Biochemist: What is the starting design, and how does it sit on the target, a PPC domain-containing protein from Holophagaceae?

Target: MEKVWSRECVTGRRFILKIQPGARIVPTLLDFCSAQNITFASMVSGIGSVRDVEFKDIQTGAHLPLTEPRTRKHRVEGPLEMLGLSGNIAPGADKKLGTQFYILASKAGGEVVGGALVDAEVFATCEIVLAEYLVTGIERYHSASSGVDTLFFEER

Starting 64-residue minibinder: GLEIVKAFTKSGRLVPFISKSSFSDEQIQKMRDALRIYGKEHPVVAVDVKDKKGNPLHVLVRAA

Co-folded model of the target and the binder:
């Protein structure tokens, strides 16, 4: 019962995007979603190459809440192949859109790094597919008990 | 001060009516502490507290 919170929703539009070299991924996607009046979307795929990548990871032995130093922020200058970008875009306080993205990227020599994306700059190209969902009453807030931004479901 | 925005039950249901009077001073202080720690970056913070009847709730709070 309490193990799963869910909402059935109707699919909206699907968007294929290319983000130009030099642009920053998170603010660009937020601006795009705002301009298209998207209120909830999922990342179907995200690939390309990036630089100046900032992400957070969970440290060995961490327990909740996931705050510093139980998480650490990392910055990798790159360039890196962006092997994947996952997550969603949802409204939060005052209906302001925010992202919760996770990145996988490969360094020279094939090592893969990643975590919770703070932001990244597009190096050569960034190709994204977004799926819109027509849903209300699902919002993201920072949870003090978990230390992360997470979805809360309003039942009407 | 602080403002209670919304609250949810442990199962995720919206609590239809809630105010500061539903909570002990200790639980209100927990909400204040969460806003002090997180409120700079997060205008609304979800705090796990219990009401005066002992029901666990996820309470959304903001600085008033």
């Amino acid at each position: 019962m309490e193990k799963v919170w869910s909402r059935e929703c109707v699919t909206g539009r699907r968007f294929i995007l290319k983000i130009q070299p030099g642009a920053r991924i998170v603010p660009t996607l937020l601006d795009f979603c705002s301009a298209q009046n998207i209120t909830f979307a999922s990342m179907v795929s995200g690939i390309g190459s990036v630089r100046d990548v900032e992400f957070k990871d969970i440290q060995t032995g961490a327990h909740l809440p996931l705050t510093e130093p139980r998480t650490r922020k990392h910055r990798v200058e790159g360039p890196l192949e962006m092997l994947g970008l996952s997550g969603n875009i949802a409204p939060g306080a005052d209906k302001k859109l925010g992202t919760q993205f996770y990145i996988l990227a490969s360094k020279a020599g094939g090592e893969v790094v990643g975590g919770a994306l703070v932001d990244a700059e597009v190096f050569a190209t960034c190709e994204i597919v977004l799926a819109e969902y027509l849903v209300t009453g699902i919002e993201r807030y920072h949870s003090a008990s978990s230390g992360v931004d997470t979805l809360f479901f309003e039942e009407r | 001060g602080l403002e209670i925005v919304k609250a949810f039950t442990k199962s995720g249901r919206l609590v239809p009516f809630i105010s500061k009077s539903s909570f002990s001073d200790e639980q209100i202080q927990k909400m204040r502490d969460a806003l002090r720690i997180y409120g700079k970056e997060h205008p609304v913070v979800a705090v796990d507290v219990k009401d005066k009847k002992g029901n666990p709730l996820h309470v959304l709070v903001r600085a008033a």

Structural biologist: All structures and binding effects here are computed, not measured. In the binder's second strand, Ala46 forms backbone hydrogen bonds with target His142 and Ala144. Binder Phe8, Ala46 and His58 gather around target Phe152, while the binder's helix lays Tyr38 against target Thr67, His142 and Ala144.

Biochemist: What do Lys6Ile and Arg62Gln do to the binder?

Structural biologist: Lys6 forms salt bridges with target Glu139 and Glu154, and Arg62 with target Asp94. Predicted binding is weaker, with no reliable placement. Losing those charge pairs is a plausible cause.

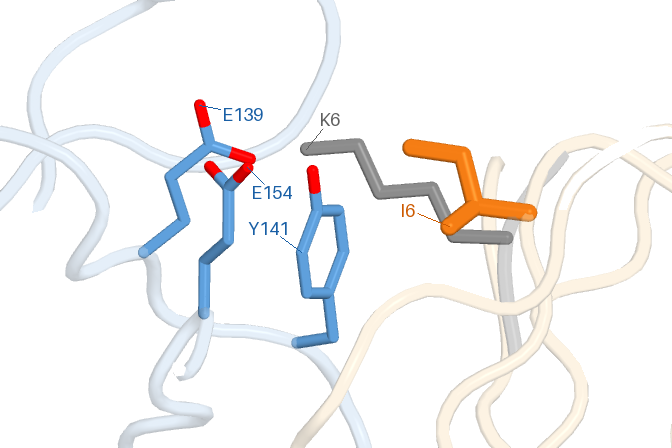
Lys6Ile near target Glu139, Tyr141 and Glu154, with the old side chain gray, the new orange and target residues blue. These views use one predicted model apiece and draw its polar contacts as dashes; the discussion ignores those that don't recur across predictions.

Biochemist: And Lys10Thr, Lys20Glu, Ser24Ala and Pro56Asp?

Structural biologist: Only Lys10 reaches the target, grazing its Glu2 and Trp5. Predicted binding is essentially unchanged, so the starting design remains the parent. Thr10 meets target Met1 and gains a backbone hydrogen bond to target Trp5 as binder Ser11 loses its own, perhaps an even trade.

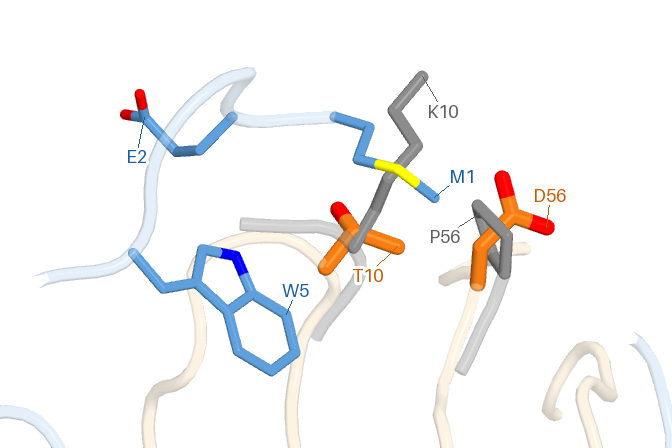
Lys10Thr and Pro56Asp, with target Met1, Glu2 and Trp5.

Biochemist: What about His42Gln with Ala46Thr?

Structural biologist: His42 hydrogen-bonds to target His142, which Ala46 also grips through its backbone. The predicted effect is negative. No dependable pose emerges, and either substitution could be responsible.

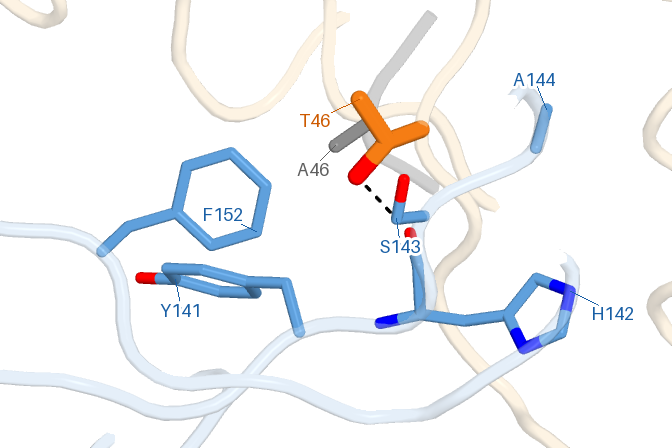
Ala46Thr beside target Tyr141, His142, Ala144 and Phe152.

Biochemist: How about Gly12Arg and Arg13His?

Structural biologist: In this loop, Gly12 brushes target Trp5 and Phe153, and Arg13 target Glu155. The design comes out ahead in the prediction and becomes the parent. Arg12 forms a salt bridge with target Glu2 and rests against target Glu155, while His13 stays peripheral. A long, positive side chain probably suits this acidic patch, though the substitutions are not separated.

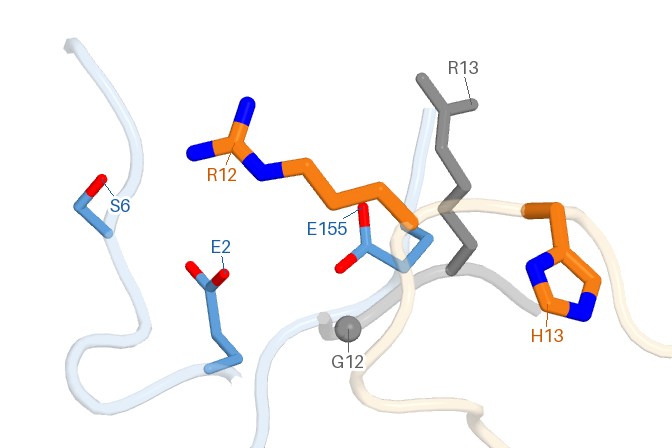
Gly12Arg and Arg13His near target Glu2 and Glu155, with the old binder overlaid on the new pose.

Biochemist: From there, Thr9Val, Arg12Lys, Val47Phe and Leu60Gln?

Structural biologist: Arg12 holds that bridge, Leu60 lies against target Tyr141, and Thr9 and Val47 make only glancing contact. Predicted binding is much weaker, without a clear pose. Making a hydrophobic contact polar may contribute.

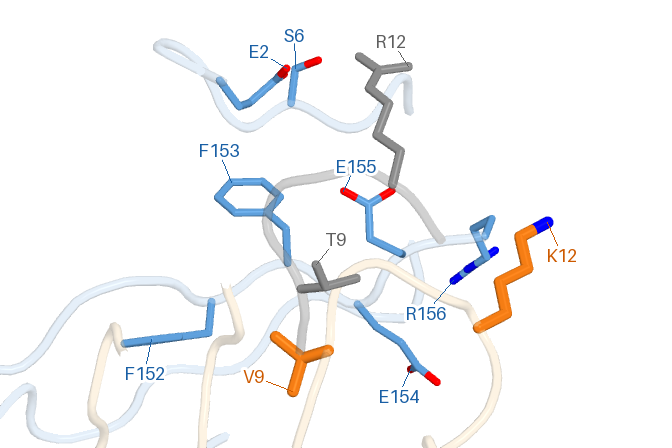
Arg12Lys and Thr9Val overlaid on the parent's pose, near target Glu2, Phe152 and Glu155.

Biochemist: And His13Arg with Val45Tyr?

Structural biologist: His13 skims target Glu155, and Val45 target His142 and Ala144. The design falls far behind in the prediction and cannot be placed reliably. Tyrosine might crowd the neighboring backbone pairing.

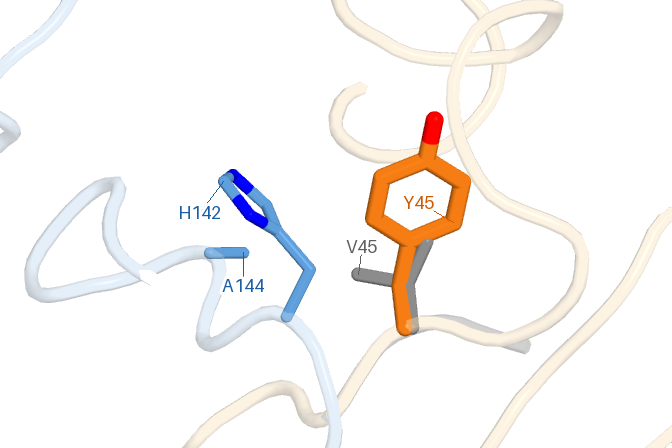
Val45Tyr beside target His142 and Ala144.

Biochemist: What does Lys6Glu do alone?

Structural biologist: It reverses the charge facing target Glu139 and Glu154, and is predicted to weaken binding. Glu6 makes no lasting contact. As with isoleucine earlier, the missing salt bridges may explain it.

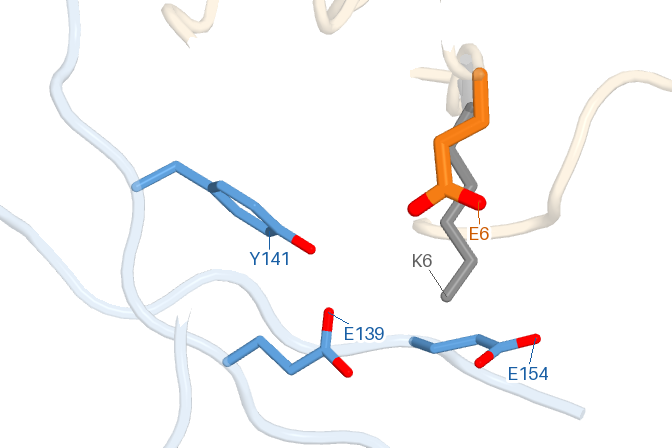
Lys6Glu near target Glu139, Tyr141 and Glu154.

Biochemist: And Asn55Gln with Pro56Asn?

Structural biologist: Both sit in the third strand, without steady contact with the target. The predicted effect is negative. The replacements make none either, so contacts offer no explanation.

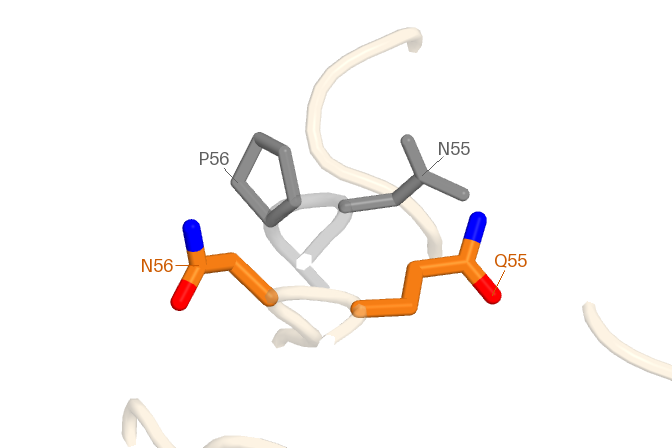
Pro56Asn and Asn55Gln, with no target residue nearby.

Biochemist: What about Phe8Leu, Val44Met, Ala46Ser and His58Leu?

Structural biologist: Phe8 touches target Glu154, Val44 target Ala93 and Tyr141, and Ala46 and His58 target Phe152. Predicted binding is far weaker, and the placement uncertain. Reshaping so much of the contact surface may spoil its fit.

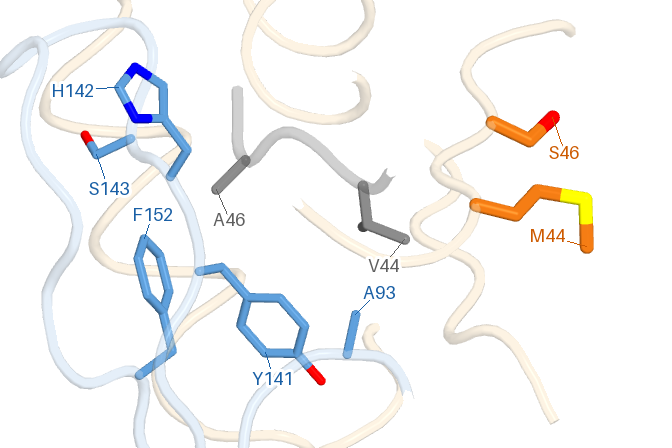
Ala46Ser and Val44Met overlaid on the parent's pose, near target Ala93, Tyr141 and Phe152.

Biochemist: And Leu14Lys, Ala46Leu, Val47Leu and Asp48Leu?

Structural biologist: Leu14 has no steady contact in this parent. Beside Ala46's backbone pairing, Val47 grazes target Ala144 and Asp48 hydrogen-bonds to target Ser145. The predicted effect is strongly negative, with no trustworthy pose to show which substitution matters.

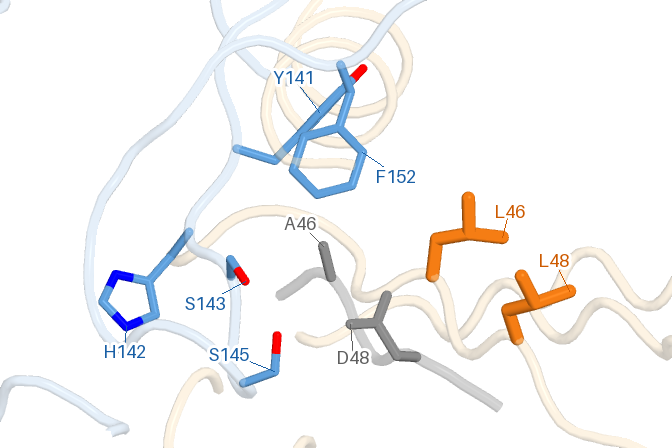
Ala46Leu and Asp48Leu overlaid on the parent's pose, near target Tyr141, Ser145 and Phe152.

Biochemist: How do Arg12Lys and Ala46Tyr fare?

Structural biologist: Arg12 pairs with target Glu2, and Ala46 faces target Phe152. This design comes out far behind in the prediction, its position unresolved. Tyrosine may be too bulky, or lysine a poor stand-in for arginine's broad charged group.

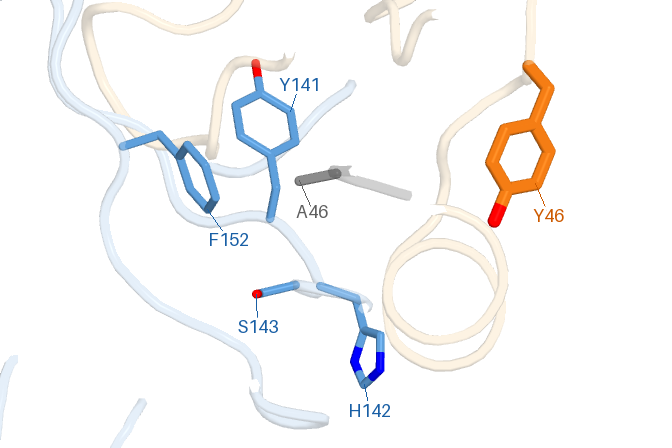
Ala46Tyr overlaid on the parent's pose, near target Tyr141, His142 and Phe152.

Biochemist: And Arg12Leu with Tyr38His?

Structural biologist: Arg12 supplies the salt bridge, while Tyr38 covers target Thr67 and His142 and hydrogen-bonds to the backbone of target Ala144. The pair is predicted to weaken binding greatly. No pose is convincing, but leucine lacks the charge, and histidine probably lacks tyrosine's reach.

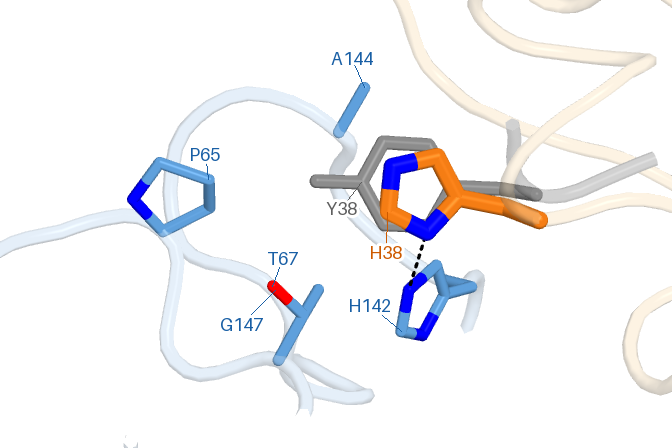
Tyr38His among target Thr67, His142 and Ala144.

Biochemist: What of Lys6His and Arg12Asp?

Structural biologist: Lys6 and Arg12 both pair with target glutamates. Predicted binding is much weaker, with no settled placement. Histidine is mostly neutral, and aspartate would likely repel those acids.

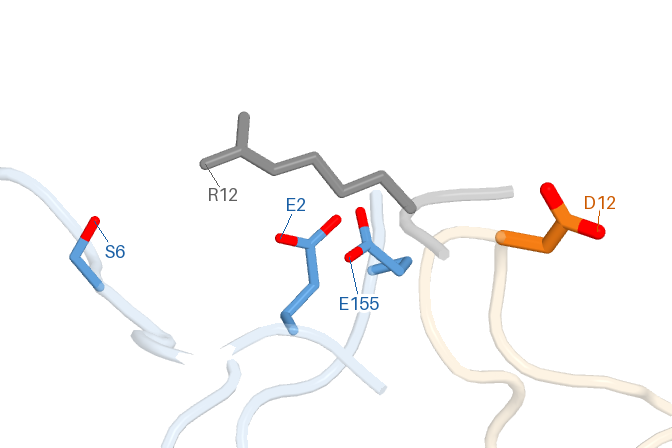
Arg12Asp near target Glu2, Ser6 and Glu155.

Biochemist: And Asn55Gln by itself?

Structural biologist: Asn55 has no steady partner on the target. The predicted effect is strongly negative, and the pose unreliable. Contacts explain neither this nor the milder loss alongside Pro56Asn.

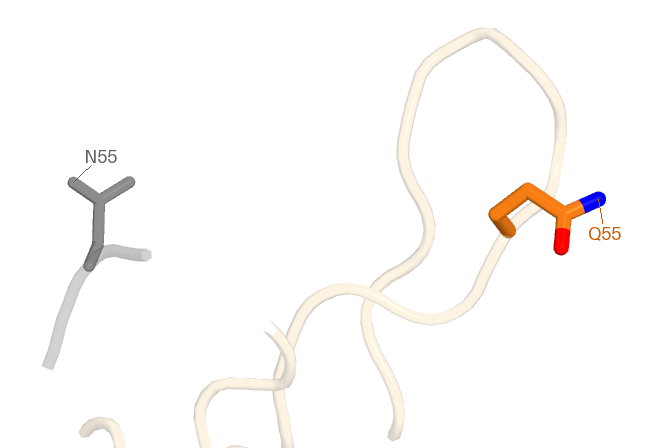
Asn55Gln overlaid on the parent's pose, with no target residue nearby.

Biochemist: His58Leu alone?

Structural biologist: His58 rests against target Trp5 and Phe152. The design lands far behind in the prediction, without a dependable pose. A flat ring may suit these aromatic neighbors better than a branched chain.

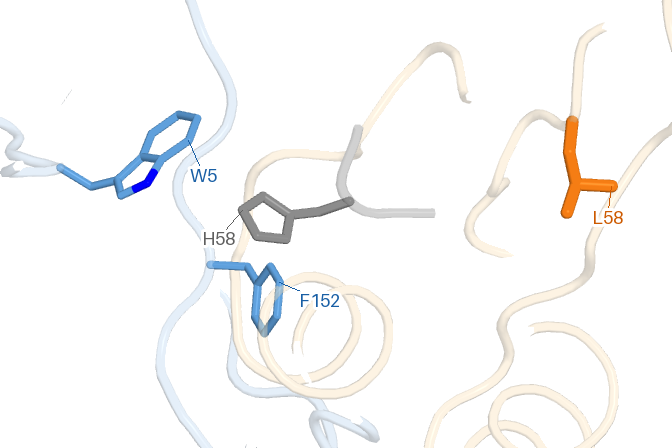
His58Leu overlaid on the parent's pose, beside target Trp5 and Phe152.

Biochemist: What about Asp48Tyr?

Structural biologist: Asp48 hydrogen-bonds to target Ser145. Predicted binding is far weaker, and the placement unclear. A large ring may fit poorly beside that target loop.

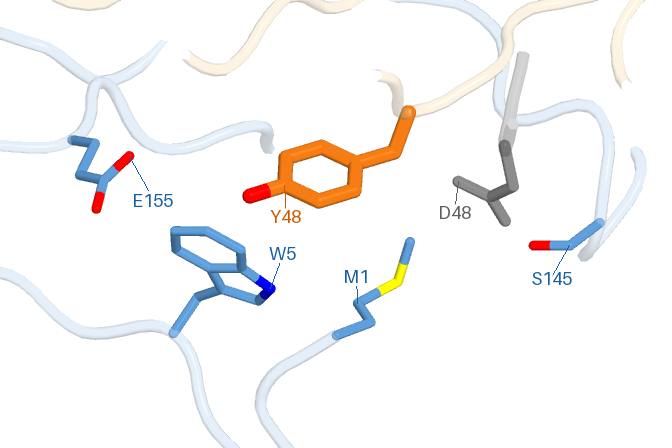
Asp48Tyr with target Met1, Trp5, Ser145 and Glu155.

Biochemist: And Ala46Leu alone?

Structural biologist: Ala46 pairs with the target's backbone and offers a methyl group to its Phe152. The substitution is predicted to strengthen binding greatly, and this design becomes the parent. Leu46 keeps the backbone bonds and reaches both Tyr141 and Phe152 of the target, probably filling hydrophobic space, although binder Asp48 loses its hydrogen bond. The earlier loss involving Ala46Leu therefore seems to depend on its companion substitutions.

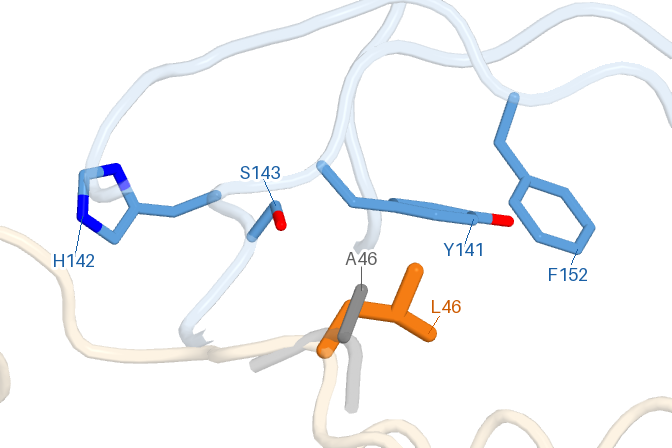
Ala46Leu beside target Tyr141, His142 and Phe152.

Biochemist: What about Phe8Trp, Tyr38Phe, His42Gln and Leu46Gly?

Structural biologist: Phe8 and Leu46 contact target Tyr141 and Phe152, while Tyr38 and His42 hydrogen-bond to target Ala144 and His142, respectively. The predicted effect is strongly negative. Trp8 gains a hydrogen bond to target Glu154, but Phe38 and Gln42 lose theirs, and Gly46 retains only backbone pairing. Lost packing and lost polar contacts could both contribute.

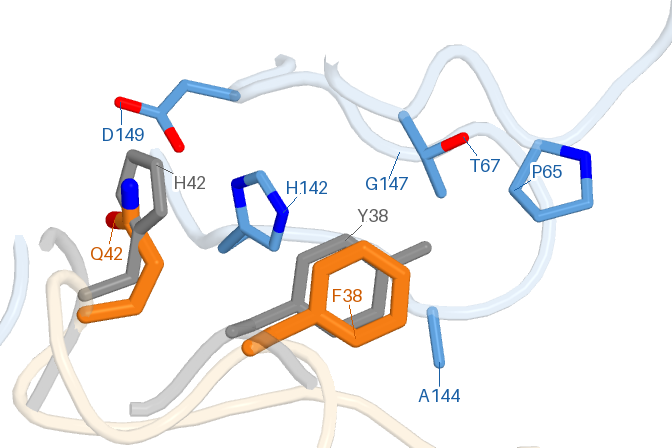
Tyr38Phe and His42Gln near target Pro65, Thr67, His142 and Ala144.

Biochemist: And Lys10Asp, Asp25Lys, Gln29Glu and Arg32Glu?

Structural biologist: Lys10 is in a loop and the others in the helix, none steadily touching the target. Predicted binding is stronger, and the substitutions are kept. The new residues also lack steady contacts, so the interface does not explain the gain.

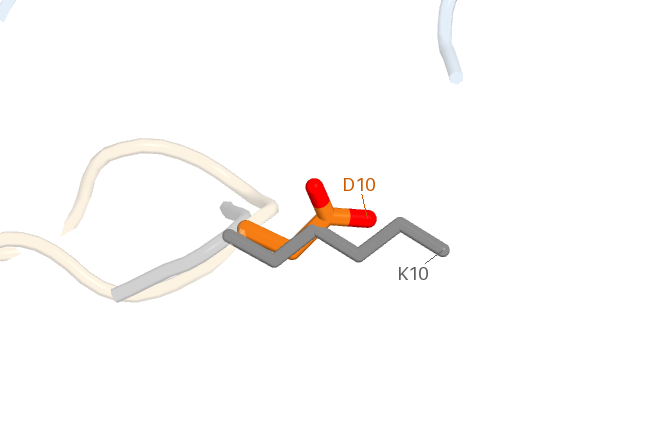
Lys10Asp, with no target residue nearby.

Biochemist: Which design is best overall?

Structural biologist: The one combining Gly12Arg, Arg13His, Ala46Leu, Lys10Asp, Asp25Lys, Gln29Glu and Arg32Glu. It comes out far ahead of the start in the prediction, with a confidently modelled interface.

Final design: GLEIVKAFTDSRHLVPFISKSSFSKEQIEKMEDALRIYGKEHPVVLVDVKDKKGNPLHVLVRAA

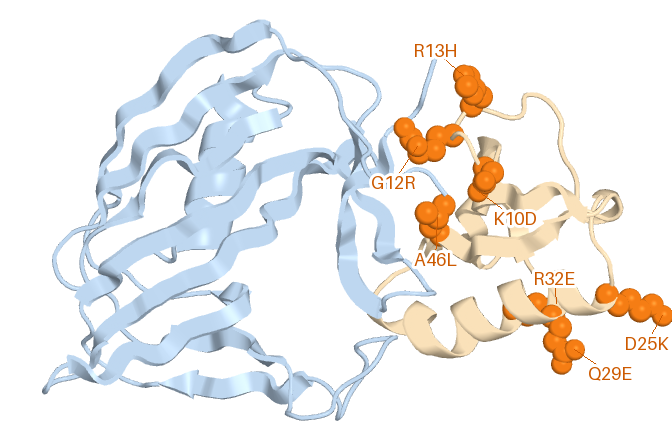
The final complex, with the target pale blue, the binder pale orange and side chains that differ from the start as orange spheres.

Biochemist: So what does this target want from a binder?

Structural biologist: The predictions favor a strand paired with the backbone of target His142 and Ala144, carrying leucine at binder position 46 against target Tyr141 and Phe152. Around it, they favor rings at Phe8 and His58 and aliphatic side chains at Val44, Val45 and Leu60. Tyr38 and His42 combine packing with hydrogen bonding, while Arg12 ends up bridging target Glu2 and Glu155, though none of these three is changed in isolation.

The predictions disfavor glutamate at binder position 6, even though Lys6's bridges are absent from the final interface, along with tyrosine at 48, leucine at 58 and, for unclear reasons, glutamine at 55. Less certainly, they argue against replacing Arg12, putting bulky aromatics at 45 to 47, or using glycine or a small polar residue at 46.